Designing a minibinder against an Alloalcanivorax venustensis oxidoreductase

A phenylalanine on a target helix stood at the heart of this site, ringed by hydrophobic side chains from the starting binder. The target was an NAD(P)-dependent oxidoreductase from Alloalcanivorax venustensis, possibly a single domain of it, and the binder was a helical protein of 64 residues.

Target sequence: LEFRRVLFRSGAGSIGREIAAVLGGLGMEVVGTARRARQDSAFARVHRQEDLPALLGDADYVIVAAPLTDDTRGLFDDRHFRLMKPGAVFINVGRGAVVRTGALLGALDSGRLAGAALDVFEEEPLPPEHPLWRYPNVMLSAHMAGDFVGWRRALGDQFVDNFQRWRRGQPLANPVDKARGYGRR

Starting binder: MRELEKEAAKEMGKQMEMFRDPSLLEKVDNMSEEELEEFKEKLESLSPKAQRIFEILFFDRLRQ

In silico complex, binder last:
């Protein structure tokens, strides 16, 4: 079993620290980037921002939470996606314009990515005809969707309920398609 | 409005079911009841964006 590594591209680091503390306790390795390399007990390592391209090849998950600035606009382009580990998952919860949409589509089309999870887009709301709707391996949501639905469920309770269902071999809460469940041969 | 809320809830439920990380489930399976309760409290104390990231990682079916 390969160790799981999460690469956080975030200038602020506070969200990365929260996630690193949780996932590190589960045995996952979380690395981040900052202006300077530093020691931070929540992370396995905090690298310099300019080291980002060299880090991409080892990451099973790449998480973008960076704000949109002149330095982050279009940061993830064709080159960055080609440097990612084959089968990696790309997650953008920062701003849509940090990622060049055409490059992301190319990475999905080529099979480089196992998939993507996107809360943000260059045009919001995402137009109904946008190609991203058509990828079965892309999870889409607006970053305000939870509040809009008027339903709030504590993350802890949802996690435990689905965990118990998984242990018993039952469908998870809010099932999508049981015909393709895990463990297929 | 009411119809929109129902449709959005269905879509969110489908998206959450698309992602699951089996290795995380295995690690949680080894927790005592006390450890699990502490883990639940930790998850619930996360900021909204951190909670969202954890949901994506926890339900990550993209690696199946």
């Amino acid at each position: 079993l390969e160790f799981r590594r999460v690469l956080f591209r975030s200038g602020a680091g506070s969200i990365g620290r929260e996630i690193a503390a949780v996932l590190g306790g589960l045995g996952m390795e979380v690395v981040g980037t900052a202006r300077r390399a530093r020691q931070d007990s929540a992370f396995a390592r905090v690298h310099r921002q300019e080291d980002l391209p060299a880090l991409l090849g080892d990451a099973d998950y790449v998480i973008v939470a960076a704000p949109l600035t002149d330095d982050t606009r279009g940061l993830f382009d064709d080159r960055h996606f080609r440097l990612m580990k084959p089968g990696a998952v790309f997650i953008n919860v920062g701003r849509g314009a940090v990622v060049r949409t055409g490059a992301l589509l190319g990475a999905l089309d080529s099979g480089r990515l196992a998939g993507a999870a996107l809360d943000v887009f260059e045009e919001e709301p995402l137009p109904p005809e946008h190609p991203l709707w058509r990828y079965p391996n892309v999870m889409l949501s607006a970053h305000m969707a939870g509040d809009f639905v008027g339903w709030r469920r504590a993350l802890g309770d949802q996690f435990v309920d689905n965990f118990q269902r998984w242990r018993r071999g039952q469908p998870l809460a809010n099932p999508v398609d049981k015909a393709r469940g895990y463990g297929r041969r | 409005m009411r119809e929109l809320e129902k449709e959005a809830a269905k879509e969110m439920g489908k998206q959450m079911e698309m992602f699951r990380d089996p290795s995380l489930l295995e690690k949680v399976d080894n927790m005592s009841e006390e450890e699990l309760e502490e883990f639940k409290e930790k998850l619930e104390s996360l900021s909204p964006k951190a909670q969202r990231i954890f949901e994506i990682l926890f339900f990550d079916r993209l690696r199946q």

That phenylalanine was the target's Phe159. Nearby, its Ile19, Val22, Leu23 and Leu26 formed a hydrophobic helix face beside strands carrying Tyr61, Ile63 and Ile91. All structures and outcomes here came from prediction, with no affinity measured. Each mutant was compared with the parent sequence, the best binder up to that point.

F39Y+I53Q+L57M was expected to hurt binding. The binder's Phe39 had rested on the target's Val22, Leu26 and Phe159, while its Ile53 and Leu57 reached the strands. The mutant could not be placed reliably, so its contacts were unknown. Adding polar groups to such greasy surroundings was a plausible cause.

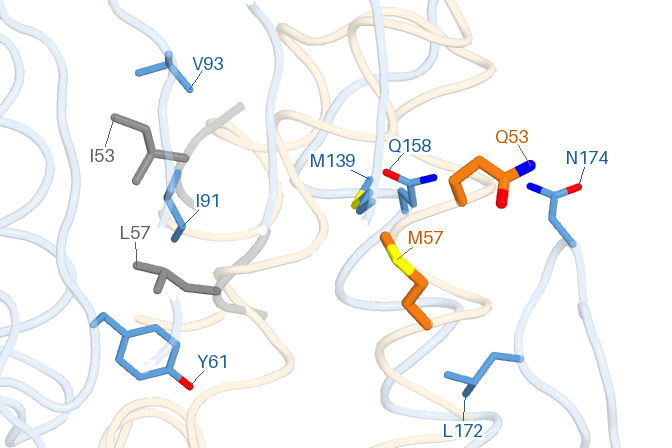
I53Q and L57M laid onto the earlier pose near target Tyr61, Ile91 and Val93, with old side chains gray, new ones orange and target residues blue. Here and below, any dashes link polar atoms that lie close in one sampled model; some don't hold up in repeat predictions, and the text doesn't count them.

E17D+I53N was also expected to hurt, and again gave no dependable pose. Binder Glu17 had lacked a steady partner, whereas Ile53 had nestled among the target's Phe8, Ile19, Ile63 and Val93. That made position 53 the likelier culprit, since an amide buried there would give up water with little to bond to in return.

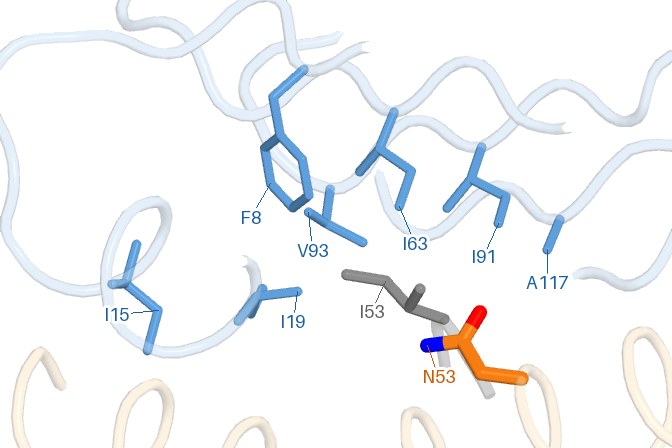
I53N among target Phe8, Ile19, Ile63 and Val93.

E44D+F54I+D60F was expected to help and became the parent sequence. Binder Glu44 had sat near the like charge of target Asp157, while the shorter Asp44 hydrogen-bonded to the backbone of target Leu155 and Gly156. The binder's Ile54 kept Val22 and Leu23, trading Phe159 for Ile19 and Leu155. Its Phe60 covered target Gly115, Ala116, Ala117 and Met139, where aspartate had made no lasting contact. The pose shifted, and any of these changes could have contributed.

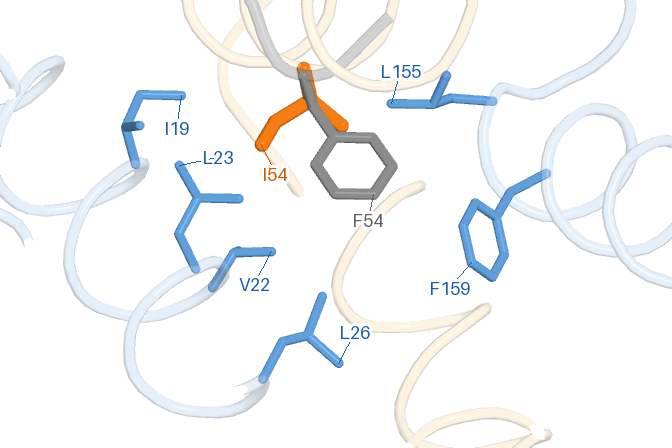
F54I beside target Ile19, Val22, Leu23, Leu155 and Phe159.

With A50S+L57Y, the changes were expected to hurt. Binder Ser50 added a hydrogen bond to target Glu18, but Tyr57 left the target's Leu23, Ile63 and Ile91 for Leu26 and Met28, keeping Tyr61. The pose moved, and the binder's Leu24 and Lys27 lost their hold on Leu26. That rearrangement may have outweighed the new bond.

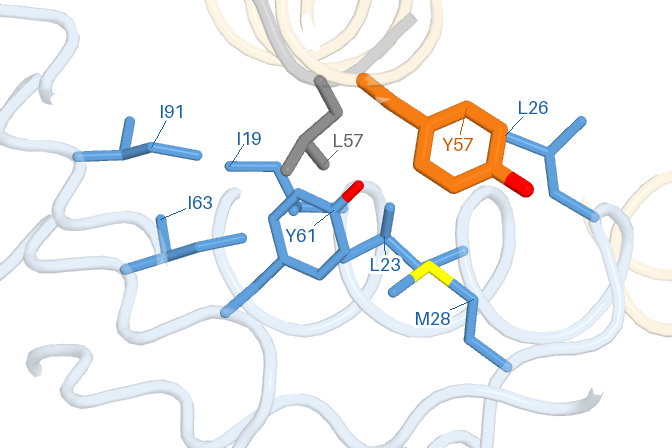
L57Y with target Leu23, Leu26, Met28, Tyr61 and Ile63.

L24K+L46F was expected to hurt. Binder Leu24 had lain against target Leu26 and Met28, where the charged lysine found no stable footing. Binder Phe46 touched the same target Glu18 and Val22 as leucine had. The binder adopted a different pose, perhaps because it had lost a hydrophobic anchor.

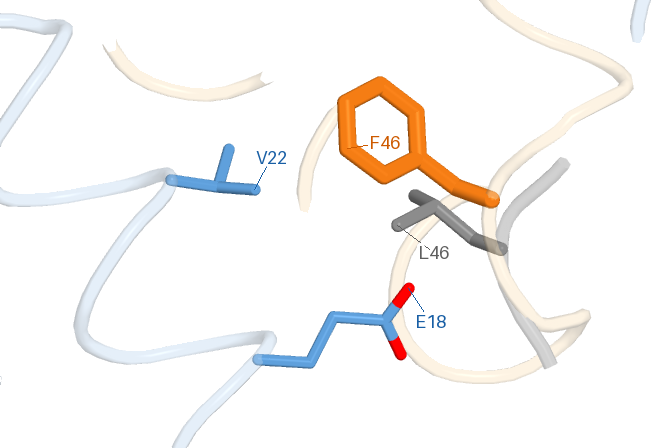
L46F next to target Glu18 and Val22.

F39L+K40W was expected to hurt severely, and no trustworthy pose emerged. The changes removed the binder's ring from target Val22, Leu26 and Phe159, along with the salt bridge between binder Lys40 and target Asp157. Tryptophan could not replace that charge and may have been too bulky against target Gly156 and Val160.

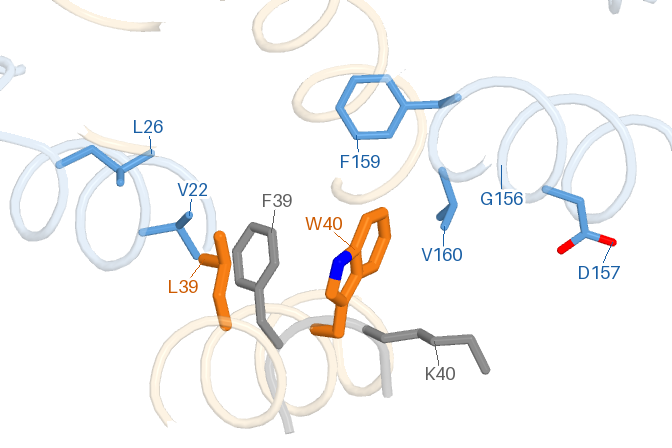
K40W and F39L near target Val22, Leu26, Asp157 and Phe159.

For K49L+F58M, the expected effect was to hurt binding. Binder Leu49 kept target Ile15 and Val93 and added Ile19, but could not supply lysine's hydrogen bond to the Val93 backbone. Binder Met58 held target Phe159 and lost Leu26. The pose was different, and either loss might have mattered.

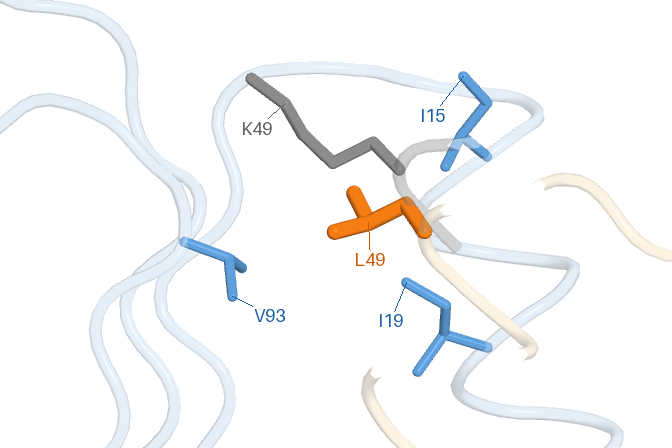
K49L against target Ile15, Ile19 and Val93.

M12N+D21E was expected to help, and both changes were carried forward. Neither binder position had a steady target contact in the parent sequence or the mutant. As the pose shifted, binder Glu55 gained target Gln158, and binder Phe59 moved from target Phe159 and Asn162 to Met139 and Asn174. Direct contacts at the changed positions did not explain the gain.

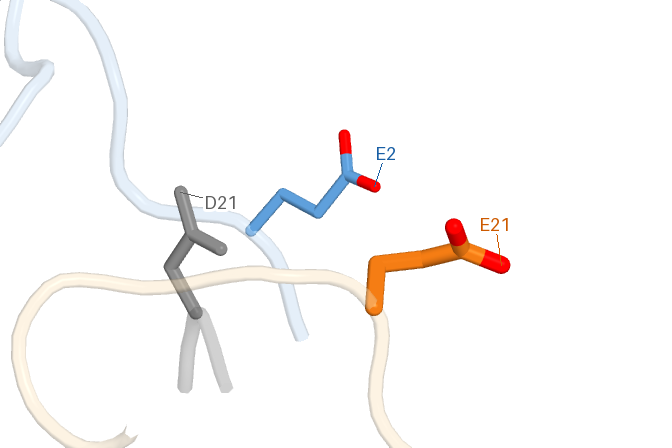
D21E near target Glu2, with the old binder laid onto the new pose.

V28Y+F39I+I56W was expected to hurt badly. Binder Trp56 spread beyond target Ile91 and Ala117 toward Asp119, Met139 and Ser141, and binder Tyr28 added target Leu26, while Ile39 let go of target Val22. In the shifted pose, binder Asp29 lost its salt bridge to target Arg167, and binder Ile53 lost target Phe8. The larger rings may have made their new contacts at the expense of the overall fit.

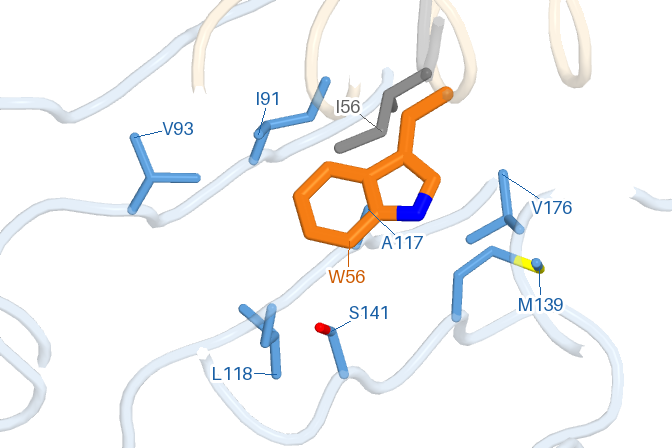
I56W with target Ile91, Val93, Ala117, Met139 and Ser141.

The K14E+L46Q mutant carried changes expected to hurt. Binder position 14 stayed without a regular partner, and Gln46 kept target Val22 but lost Glu18. The binder's Phe39 also slipped off Val22, and its Ile54 off target Ile19 and Leu23. A polar residue at 46 may have loosened packing along this target helix.

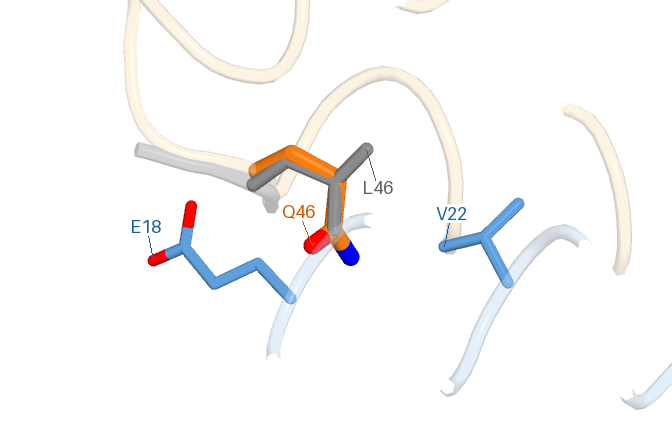
L46Q beside target Glu18 and Val22.

E55Q+L57Y was expected to help and gave the next parent sequence. Binder Gln55 gave up a salt bridge to target Arg152 but kept the hydrogen bond to Gln158 and the packing on Leu155 and Pro175. Binder Tyr57 exchanged target Ile63 and Ile91 for Met28, retaining Tyr61 and, this time, Leu23. Binder Leu43 also regained target Phe159. Since L57Y had earlier appeared in a poorer mutant, its worth seemed to depend on the surrounding sequence, or else the accompanying changes decided both results.

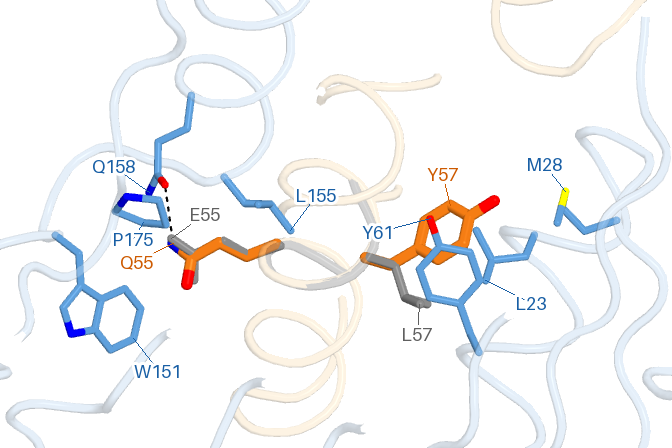
E55Q and L57Y with target Leu23, Met28, Tyr61, Gln158 and Pro175.

E21D+Q55M was expected to hurt greatly. Binder position 21 still had no steady contact. Binder Met55 kept target Leu155 but lost Pro175 and the hydrogen bond to Gln158. The pose shifted, bringing binder Met16 onto target Leu26 as the binder's Leu24 and Lys27 left it. The missing hydrogen bond may have helped set the binder's position.

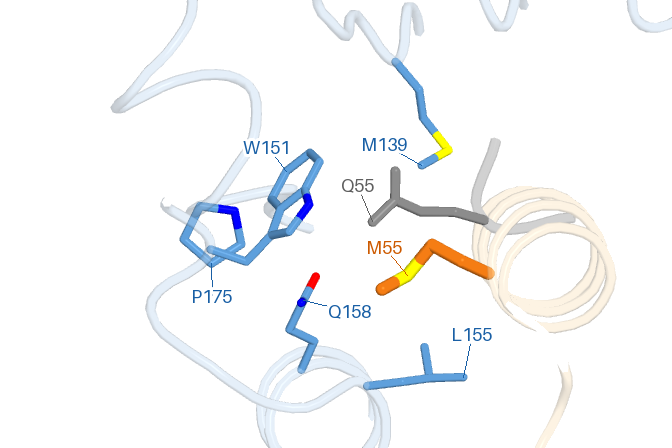
Q55M near target Leu155, Gln158 and Pro175.

E17K+E21D was expected to hurt as well. Neither binder position engaged the target steadily, and the only contact lost was between binder Leu24 and target Met28, which explained little. The milder decline with the same E21D hinted that Met55 had added to the previous mutant's large drop.

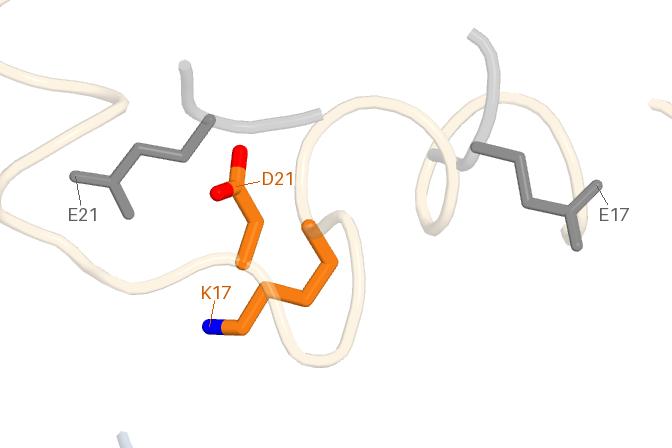
E21D and E17K, with the old binder laid onto the new pose and no target residue close enough to draw.

D44E+Q55M was expected to hurt sharply. Binder Glu44 lost the backbone hydrogen bonds to target Leu155 and Gly156 and again sat near the negative Asp157. Binder Met55 touched target Leu155, Gln158 and Phe159 but made no hydrogen bond. Both mutants containing it had now fared very poorly, suggesting that nonpolar contact was no substitute for the amide, although Q55M was never tried alone.

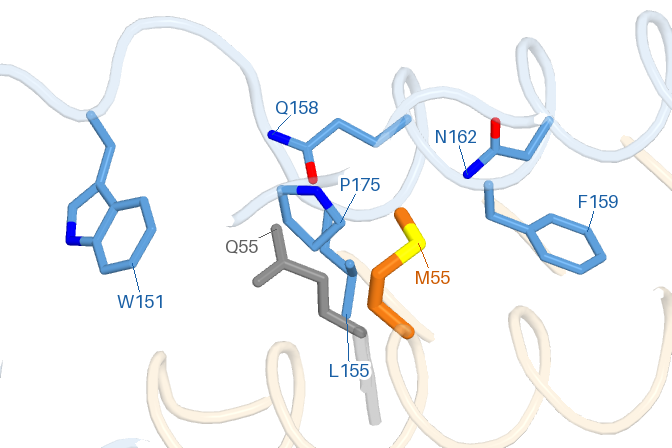
Q55M beside target Leu155, Gln158, Phe159 and Pro175.

P22S+F39L was expected to hurt. Binder Ser22 only grazed target Gly27, while Leu39 kept target Leu26 but reached neither Val22 nor Phe159. Binder Leu24 also lost target Met28. Leucine appeared too small to span the patch that phenylalanine had covered, though removing the loop proline could also have counted.

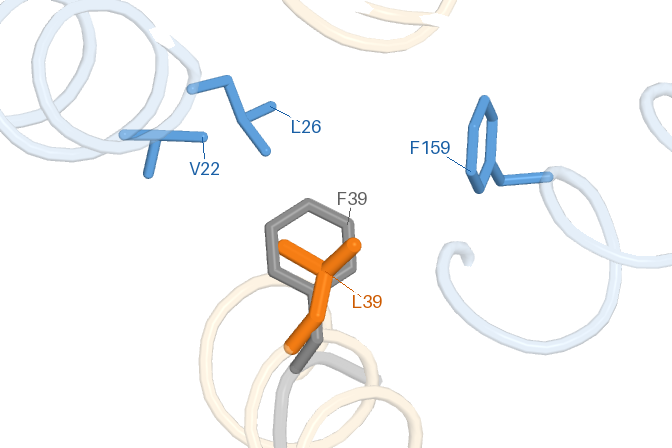
F39L with target Val22, Leu26 and Phe159.

I54L+F59Y was expected to help, and both changes were kept. Binder Leu54 stayed on target Ile19, Val22 and Leu23 while releasing Leu155, and binder Tyr59 touched the same target Met139, Leu172, Asn174 and Pro175 as phenylalanine had. Nearby, binder Phe58 gained target Leu23, and binder Gln55 lost Leu155. A subtly better fit was plausible, but the contacts gave no clear reason.

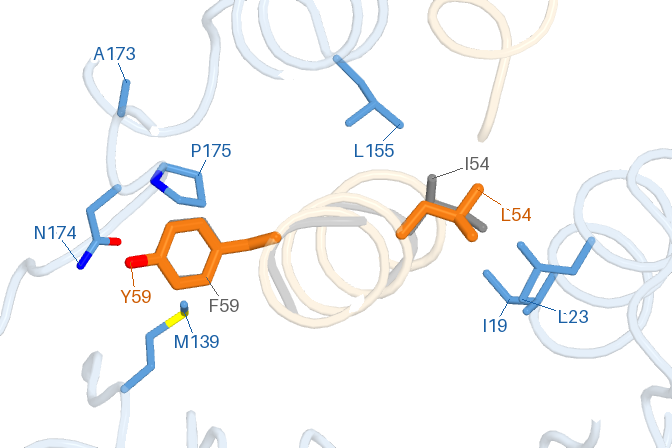
F59Y and I54L with target Ile19, Leu23, Met139, Asn174 and Pro175.

This mutant was the best overall, with a confidently modelled interface and far better predicted binding than the start. It differed from the starting binder by M12N+D21E+E44D+F54L+E55Q+L57Y+F59Y+D60F.

Final binder: MRELEKEAAKENGKQMEMFREPSLLEKVDNMSEEELEEFKEKLDSLSPKAQRILQIYFYFRLRQ

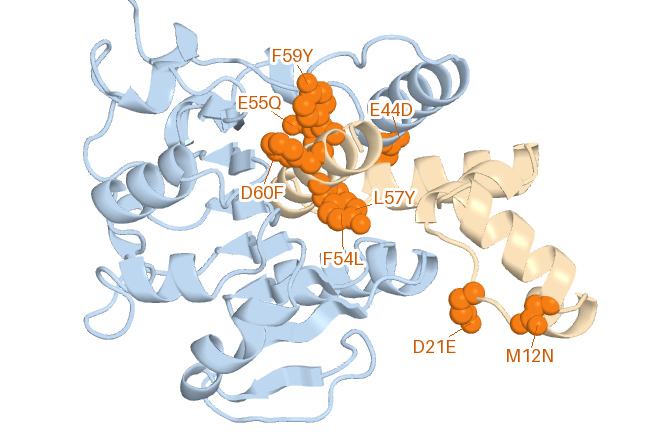
The final complex, with the target pale blue, the binder pale orange and side chains that differ from the start as orange spheres.

The predictions favored a hydrophobic center, although every change came in company and single positions could be judged only by inference. Binder Phe39 and Phe58 bridged the target's Phe159 and the helix bearing Leu26, Ile53 sat against Phe8, Ile19, Ile63 and Val93, and an aliphatic residue at binder position 54 lay on Ile19, Val22 and Leu23. The binder's Leu24 and Leu46 flanked this center, and its aromatic residues at 57, 59 and 60 extended the interface around target Tyr61 and Met139.

At the rim, the predictions favored well-placed polar groups: binder Asp44 for the backbone of target Leu155 and Gly156, Gln55 for target Gln158, Lys40 for target Asp157 and Lys49 for the backbone of target Val93. Glutamate was preferred to aspartate at binder position 21, for no evident reason. The predictions argued against replacing the binder's Phe39, putting polar side chains at its positions 24, 46 or 53, placing methionine at 55, or enlarging 28 and 56 together at the cost of established contacts.